# A nanobody against an HxlR-type helix-turn-helix protein

## The starting design

The target was an HTH hxlR-type domain-containing protein from Pseudomonadota, possibly a single domain of it, and the binder was a 116-residue nanobody.

Target sequence: MQRKRLGEDPCPIARSLDVIGDWWSLLIVREAMQGTCRFSDFQQHLGLARNILSTRLRKLVEQGVLETQPSAERGDHKEYHLTAKGRGLDPVLRALYAWGKEHLFAEA

Starting nanobody: QVQLQESGGGLVQAGGSLRLSCVASGRLSDDALHVWFRQAPGKERKFVAAIVLKRVLYAESVKGRFTISRDNAKNTVHLQMNSLKPEDTAVYYCHSFDMETFREYWGKGTQVTVSS

Co-folded model of the target and the binder:
Amino acid sequence: MQRKRLGEDPCPIARSLDVIGDWWSLLIVREAMQGTCRFSDFQQHLGLARNILSTRLRKLVEQGVLETQPSAERGDHKEYHLTAKGRGLDPVLRALYAWGKEHLFAEA
Amino acid sequence: QVQLQESGGGLVQAGGSLRLSCVASGRLSDDALHVWFRQAPGKERKFVAAIVLKRVLYAESVKGRFTISRDNAKNTVHLQMNSLKPEDTAVYYCHSFDMETFREYWGKGTQVTVSS
């Protein structure tokens, strides 16, 4: 039996999860929304192992959520910046924040 | 631009209490997330307590002993720390995240030392 891939599912939710449905992609996007753009800053802020962060950043660039730019100050370093497609995840982050505060916190 | 300033740290005997305060010098949205973290010497920074609107979350190690609260009129977040233990010794950091702007802010920290 061939397992169905999310990117081949016509449902827009399934197709979105194929791009952002891992543990870290949306947290990386949240960091980029805050202005984080250097690999070392993503790593420091998120506490991810280098190989995990590298894989996730590459995927987000391949999927057009982020784009790379050379650093003006350090030509051997890349900066990662949100694309228009990536900025389209703003409402998704806001919905997760609203759901999380309502359901994952206790009433005071 | 928002700046956070902690106060209320100090030296206290085990079993005692301290009240930390974090004052913001600018406007944060009403639904901003406010968090206390702490960092013991040589350790990673750890979550202590969080508040957003009227919702709270506590690390298991402080539940029942610490209470986070917010004074909207004074733009201040408090951490009431009761039944303090030597293990609570750390620098305590105030952190705020404003979902309207995606901006986060950190205070410089206040030292809490609990002697046995």

Residues are numbered sequentially along each chain, not by an antibody scheme. All structures and binding outcomes came from computer modelling, and none was measured.

The nanobody sat against the target's helices and C-terminal tail. In CDR1, binder D31 formed a salt bridge with target K101, and binder L33 lay against target Y97 and F105. CDR2 gathered around target F105 and ran along the tail, making backbone hydrogen bonds to target A106 and A108. CDR3 covered a helical surface that included target R30, M33, Q34, D90, L93, R94 and Y97.

Each round made one substitution in the nanobody and compared the variant with the reference, the best design up to that point.

## The loops around target Y97 and F105

Round 1 tested L33A in CDR1, and the variant was predicted to bind far more weakly. The leucine had rested on target Y97 and F105 while its backbone hydrogen-bonded to Y97. With alanine, the model could not place the nanobody reliably. A methyl group was probably too small to fill the space beside those rings.

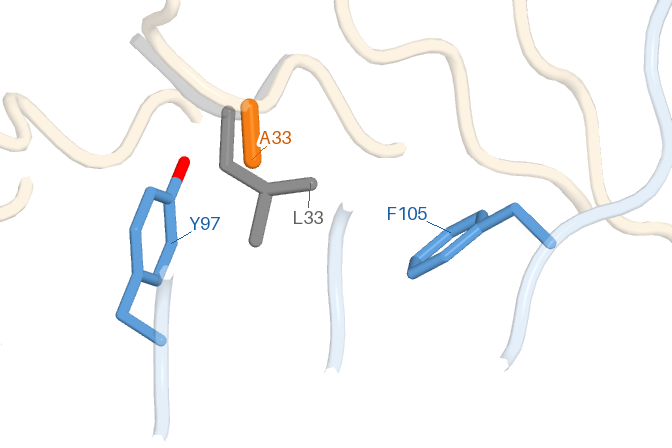
Binder L33A beside target Y97 and F105, with the old side chain gray, the new one orange and the target's residues blue. Dashes in these pictures mark polar contacts in a single prediction; a bond that most other predictions lack is treated as absent in the text.

In round 2, F97Y in CDR3 left predicted binding about the same. The binder's phenylalanine had contacted target R30, Q34 and Y97, and tyrosine kept R30 and Y97 but lost Q34. The added hydroxyl made no hydrogen bond to the target, and the reference kept phenylalanine.

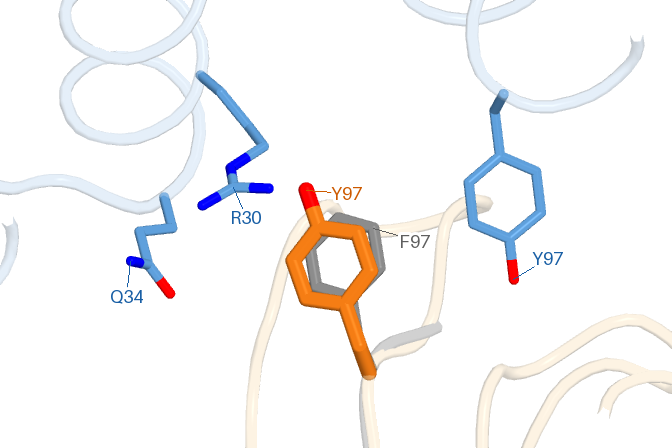
Binder F97Y with target R30, Q34 and Y97.

L57P, in round 3, made the modelled interaction much weaker. This CDR2 leucine had leaned on target F105, and the proline variant had no dependable pose. Proline both shortens the side chain's reach and constrains the backbone, so it may have removed that contact or distorted the neighbouring stretch that paired with the tail.

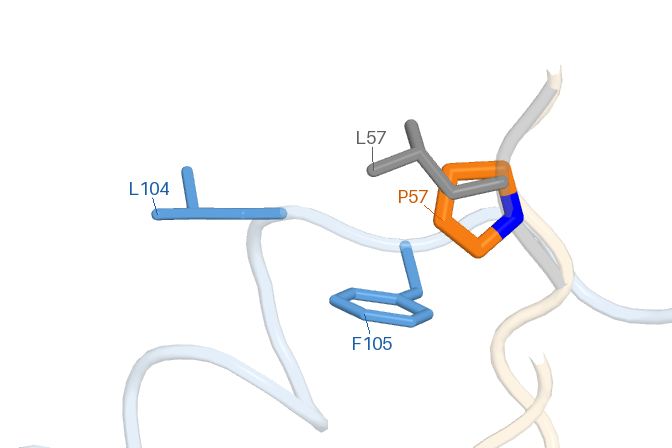
Binder L57P near target L104 and F105, with the variant laid onto the earlier design's pose.

Round 4 brought A32G to CDR1, with essentially no change in predicted binding. Alanine and glycine each only grazed target Y97. Binder L53 and R55 picked up contacts with target K101, but these brought no clear benefit, and the substitution was not kept.

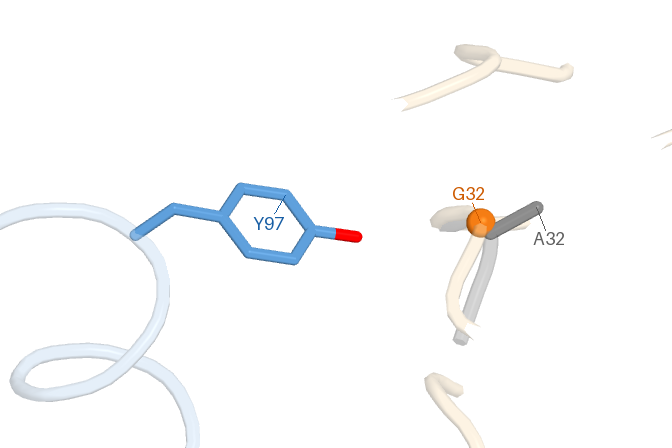
Binder A32G beside target Y97.

With R55S in round 5, the nanobody was predicted to bind more weakly. The CDR2 arginine had formed a salt bridge with target E102 and lain against target F105 and E107. Serine still touched F105 and hydrogen-bonded to the backbone of target K101. That bond apparently did not make up for the lost charge pair and the shorter reach.

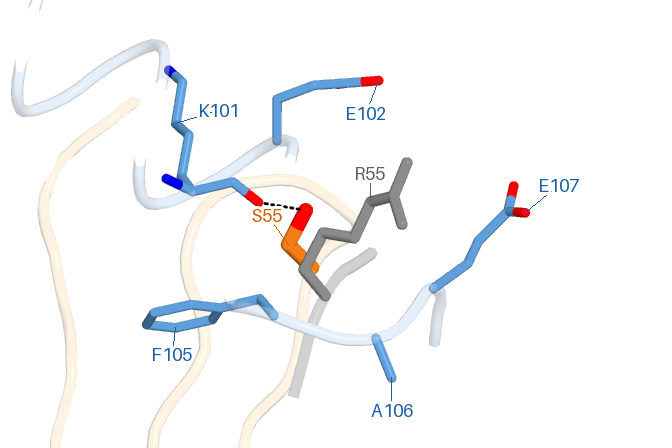
Binder R55S with target K101, E102, F105, A106 and E107.

Round 6 tried L33V, which underperformed in silico, though by less than alanine had. The model gave no trustworthy arrangement to set against leucine's contacts with target Y97 and F105. Valine is hydrophobic but shorter and branched next to the backbone, which suggested that length and shape mattered here too.

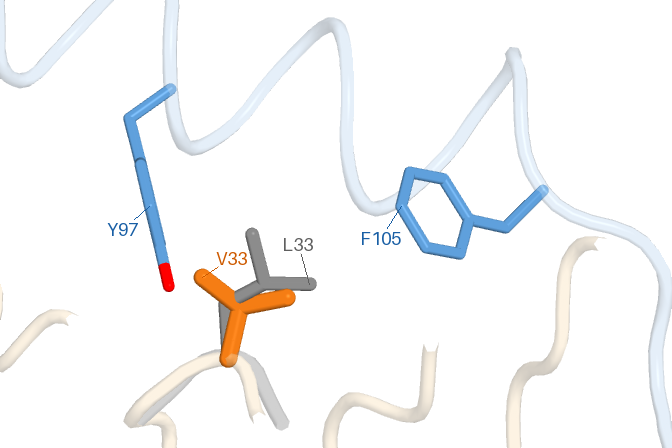
Binder L33V beside target Y97 and F105.

## The patch at target D90, and CDR2 along the tail

In round 7, F102Y in CDR3 was predicted to boost binding. Phenylalanine had contacted target M33, D90, L93 and R94. Tyrosine gave up R94, kept the others, reached target R30 and Q34, and hydrogen-bonded to D90. Elsewhere, binder L33 stopped packing against target Y97. A ring carrying a hydroxyl seemed to suit this mixed patch, covering its nonpolar side chains while offering the aspartate a partner. This variant became the reference.

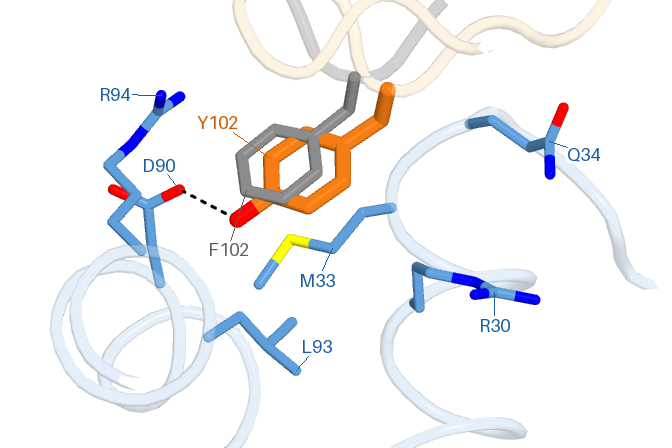
Binder F102Y among target R30, M33, Q34, D90, L93 and R94.

R55V followed in round 8 and was predicted to diminish binding sharply. In the reference, the arginine lay against target E102 and F105 and formed its salt bridge with E102. The valine variant could not be positioned with confidence. Like serine, valine lacked arginine's length and charge, and it also had no side-chain hydrogen bond to offer, which may explain the larger drop.

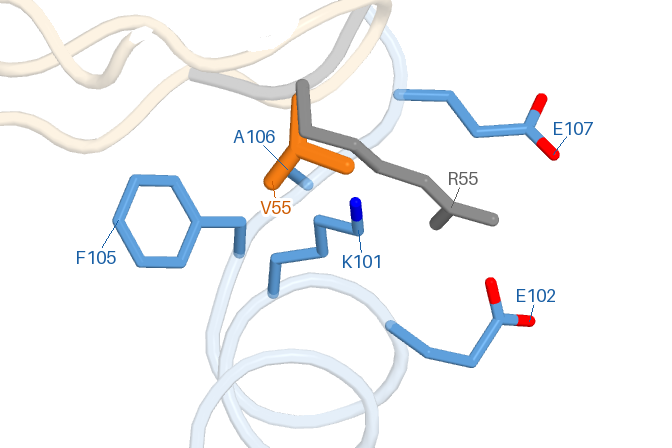
Binder R55V near target K101, E102, F105, A106 and E107, with the variant laid onto the earlier design's pose.

Round 9 introduced V56P, and the modelled interaction became far weaker. The valine had touched target A108 and made a backbone-to-backbone hydrogen bond with target A106. No reliable pose emerged with proline. Having no amide hydrogen and little backbone freedom, it probably disrupted the pairing between CDR2 and the tail.

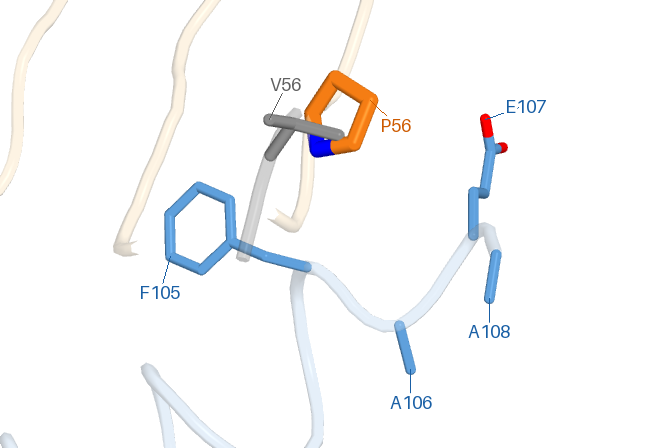
Binder V56P along target F105, A106, E107 and A108.

Round 10 tested L53E in CDR2, and the modelled interaction got stronger. Leucine had only brushed target K101, whereas glutamate formed a salt bridge with it, joining binder D31 at that lysine. Binder A50 lost its packing on target F105, and a potentially repulsive approach between binder E104 and target E31 also disappeared. The new charge pair was the likeliest source of the gain, perhaps helped by that relief. The reference now carried both F102Y and L53E.

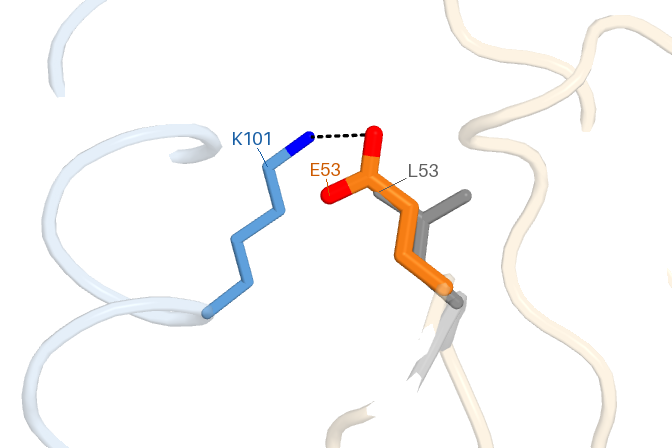
Binder L53E beside target K101.

## CDR3 on the helices, and the neighbours of target F105

Y102R, in round 11, was predicted to bind more weakly than the reference. Arginine made a salt bridge with target D90 but lost tyrosine's packing against target R30, M33, Q34 and L93. It also put a positive charge near target R94, and binder M99 lost its backbone hydrogen bond to that residue. The salt bridge seemed to be worth less than what it displaced.

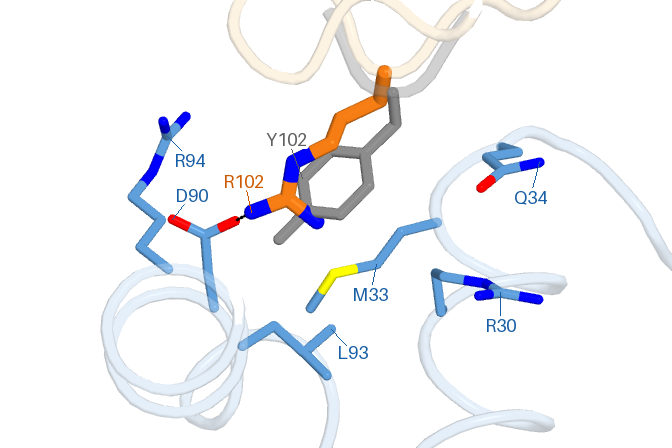
Binder Y102R among target R30, M33, Q34, D90, L93 and R94.

In round 12, L33Y weakened the modelled interaction. Tyrosine preserved the backbone hydrogen bond to target Y97 and packed against that residue, but it lost leucine's contact with target F105. With two smaller residues and a larger one all scoring below it, leucine appeared to have the best-fitting size and shape of those tried.

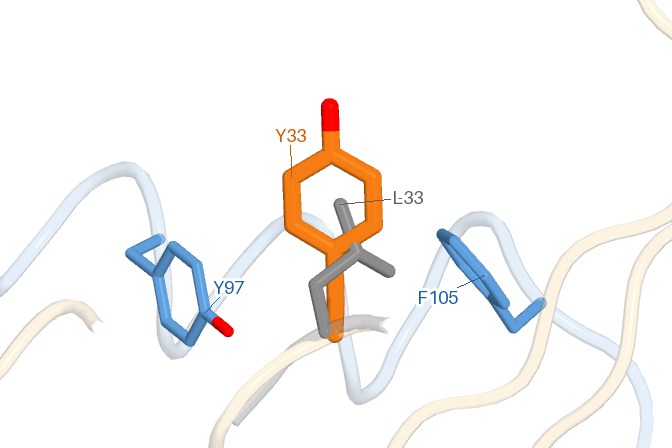
Binder L33Y beside target Y97 and F105.

Round 13 made R103Y in CDR3, and the variant performed about as well as the reference in silico. Both side chains had only marginal contact with target Q34, which probably explained why trading a charge for a ring mattered so little. Arginine stayed.

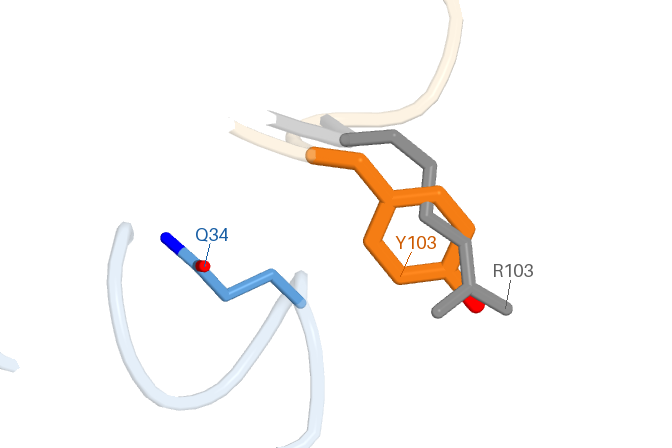
Binder R103Y near target Q34.

Y102K was predicted to diminish binding in round 14. Lysine formed a salt bridge with target D90 and still touched target M33, but lost tyrosine's contacts with target R30, Q34 and L93. As with arginine, its charge sat near target R94, and the backbone bond from binder M99 to R94 was lost. Binder A50 regained contact with target F105, evidently too little to compensate.

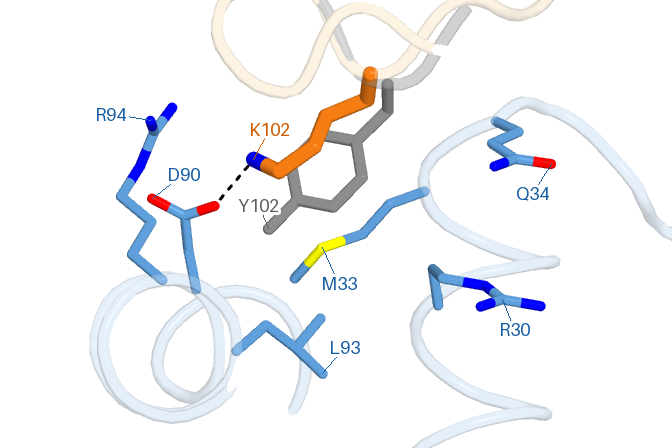
Binder Y102K among target R30, M33, Q34, D90, L93 and R94.

Round 15 tried A50L in CDR2, which underperformed in silico. Alanine had scarcely reached target F105, and leucine packed against it, but binder L33 lost its own contact with that ring. The larger side chain may have crowded out a more useful partner, echoing the loss seen with L33Y.

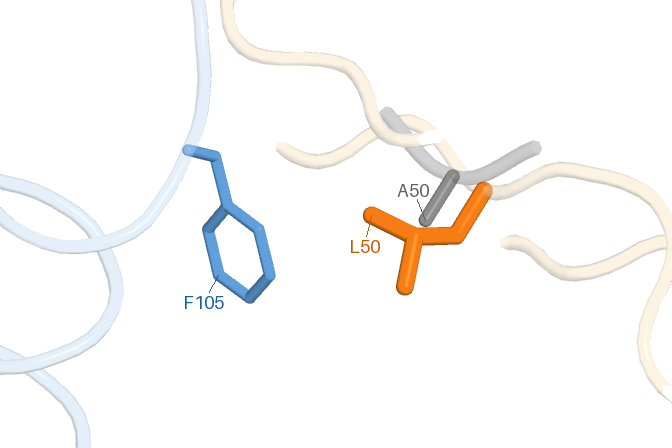
Binder A50L beside target F105.

In round 16, E100K in CDR3 had no appreciable effect on predicted binding. The glutamate's backbone had hydrogen-bonded to target R94 in the starting design, but in the reference it lay only at the fringe of R94, as did the lysine. Charge seemed to count for little at such a loose contact, and glutamate was retained.

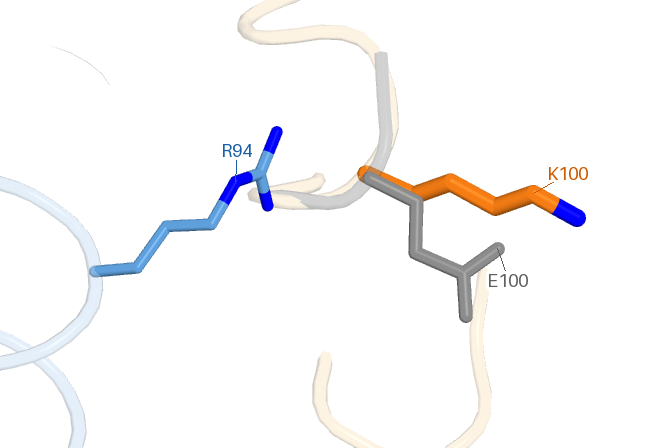
Binder E100K near target R94.

With Y102T in round 17, the modelled interaction got weaker. Threonine made only glancing contact with target M33, Q34, D90 and R94, losing both tyrosine's broad packing and its hydrogen bond to D90, although binder A50 again met target F105. A hydroxyl was apparently of little use without a side chain large enough to reach the patch.

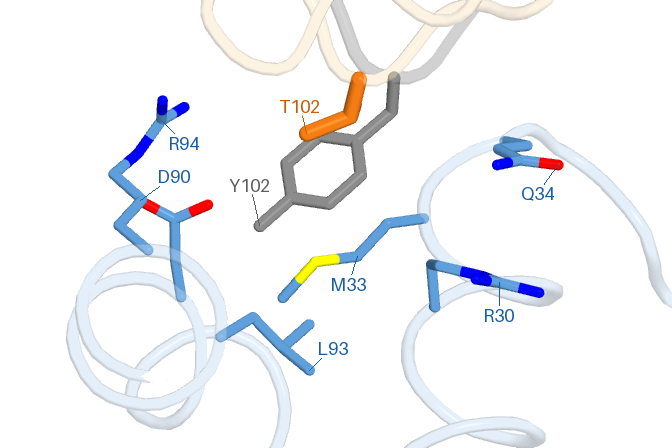
Binder Y102T among target R30, M33, Q34, D90, L93 and R94.

## What the target wants from a binder

The best design overall was the round 10 variant, carrying L53E and F102Y. It was predicted to bind far more tightly than the starting nanobody, with moderate confidence in its modelled interface.

Final nanobody: QVQLQESGGGLVQAGGSLRLSCVASGRLSDDALHVWFRQAPGKERKFVAAIVEKRVLYAESVKGRFTISRDNAKNTVHLQMNSLKPEDTAVYYCHSFDMETYREYWGKGTQVTVSS

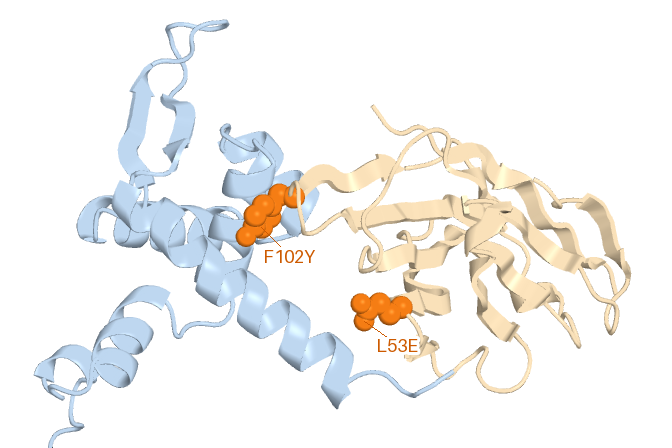
The whole final complex, with the target pale blue, the binder pale orange and the side chains changed from the start, L53E and F102Y, as orange spheres.

On the helical patch, the predictions favored tyrosine at binder position 102, where it covered target M33 and L93 and hydrogen-bonded to D90. Binder F97 and M99 supplied neighbouring contacts. Tyrosine served equally at binder position 97, and M99 was never varied.

Around target F105, the predictions favored leucine at binder positions 33 and 57, with a small residue at 50. The nearby charges were best met by their opposites: binder E53, alongside the untested D31, at target K101, and the long binder R55 at target E102. Along the tail, the backbones of binder K54 and V56 paired with target A108 and A106. The peripheral binder positions 32, 100 and 103 tolerated the substitutions tried, without gain.

The predictions argued against proline at binder position 56 or 57, short uncharged residues at 55, smaller or bulkier replacements for L33, and added bulk at 50. At binder position 102, they disfavored both a short side chain and a positive one, which paired with target D90 but sacrificed packing and sat close to target R94.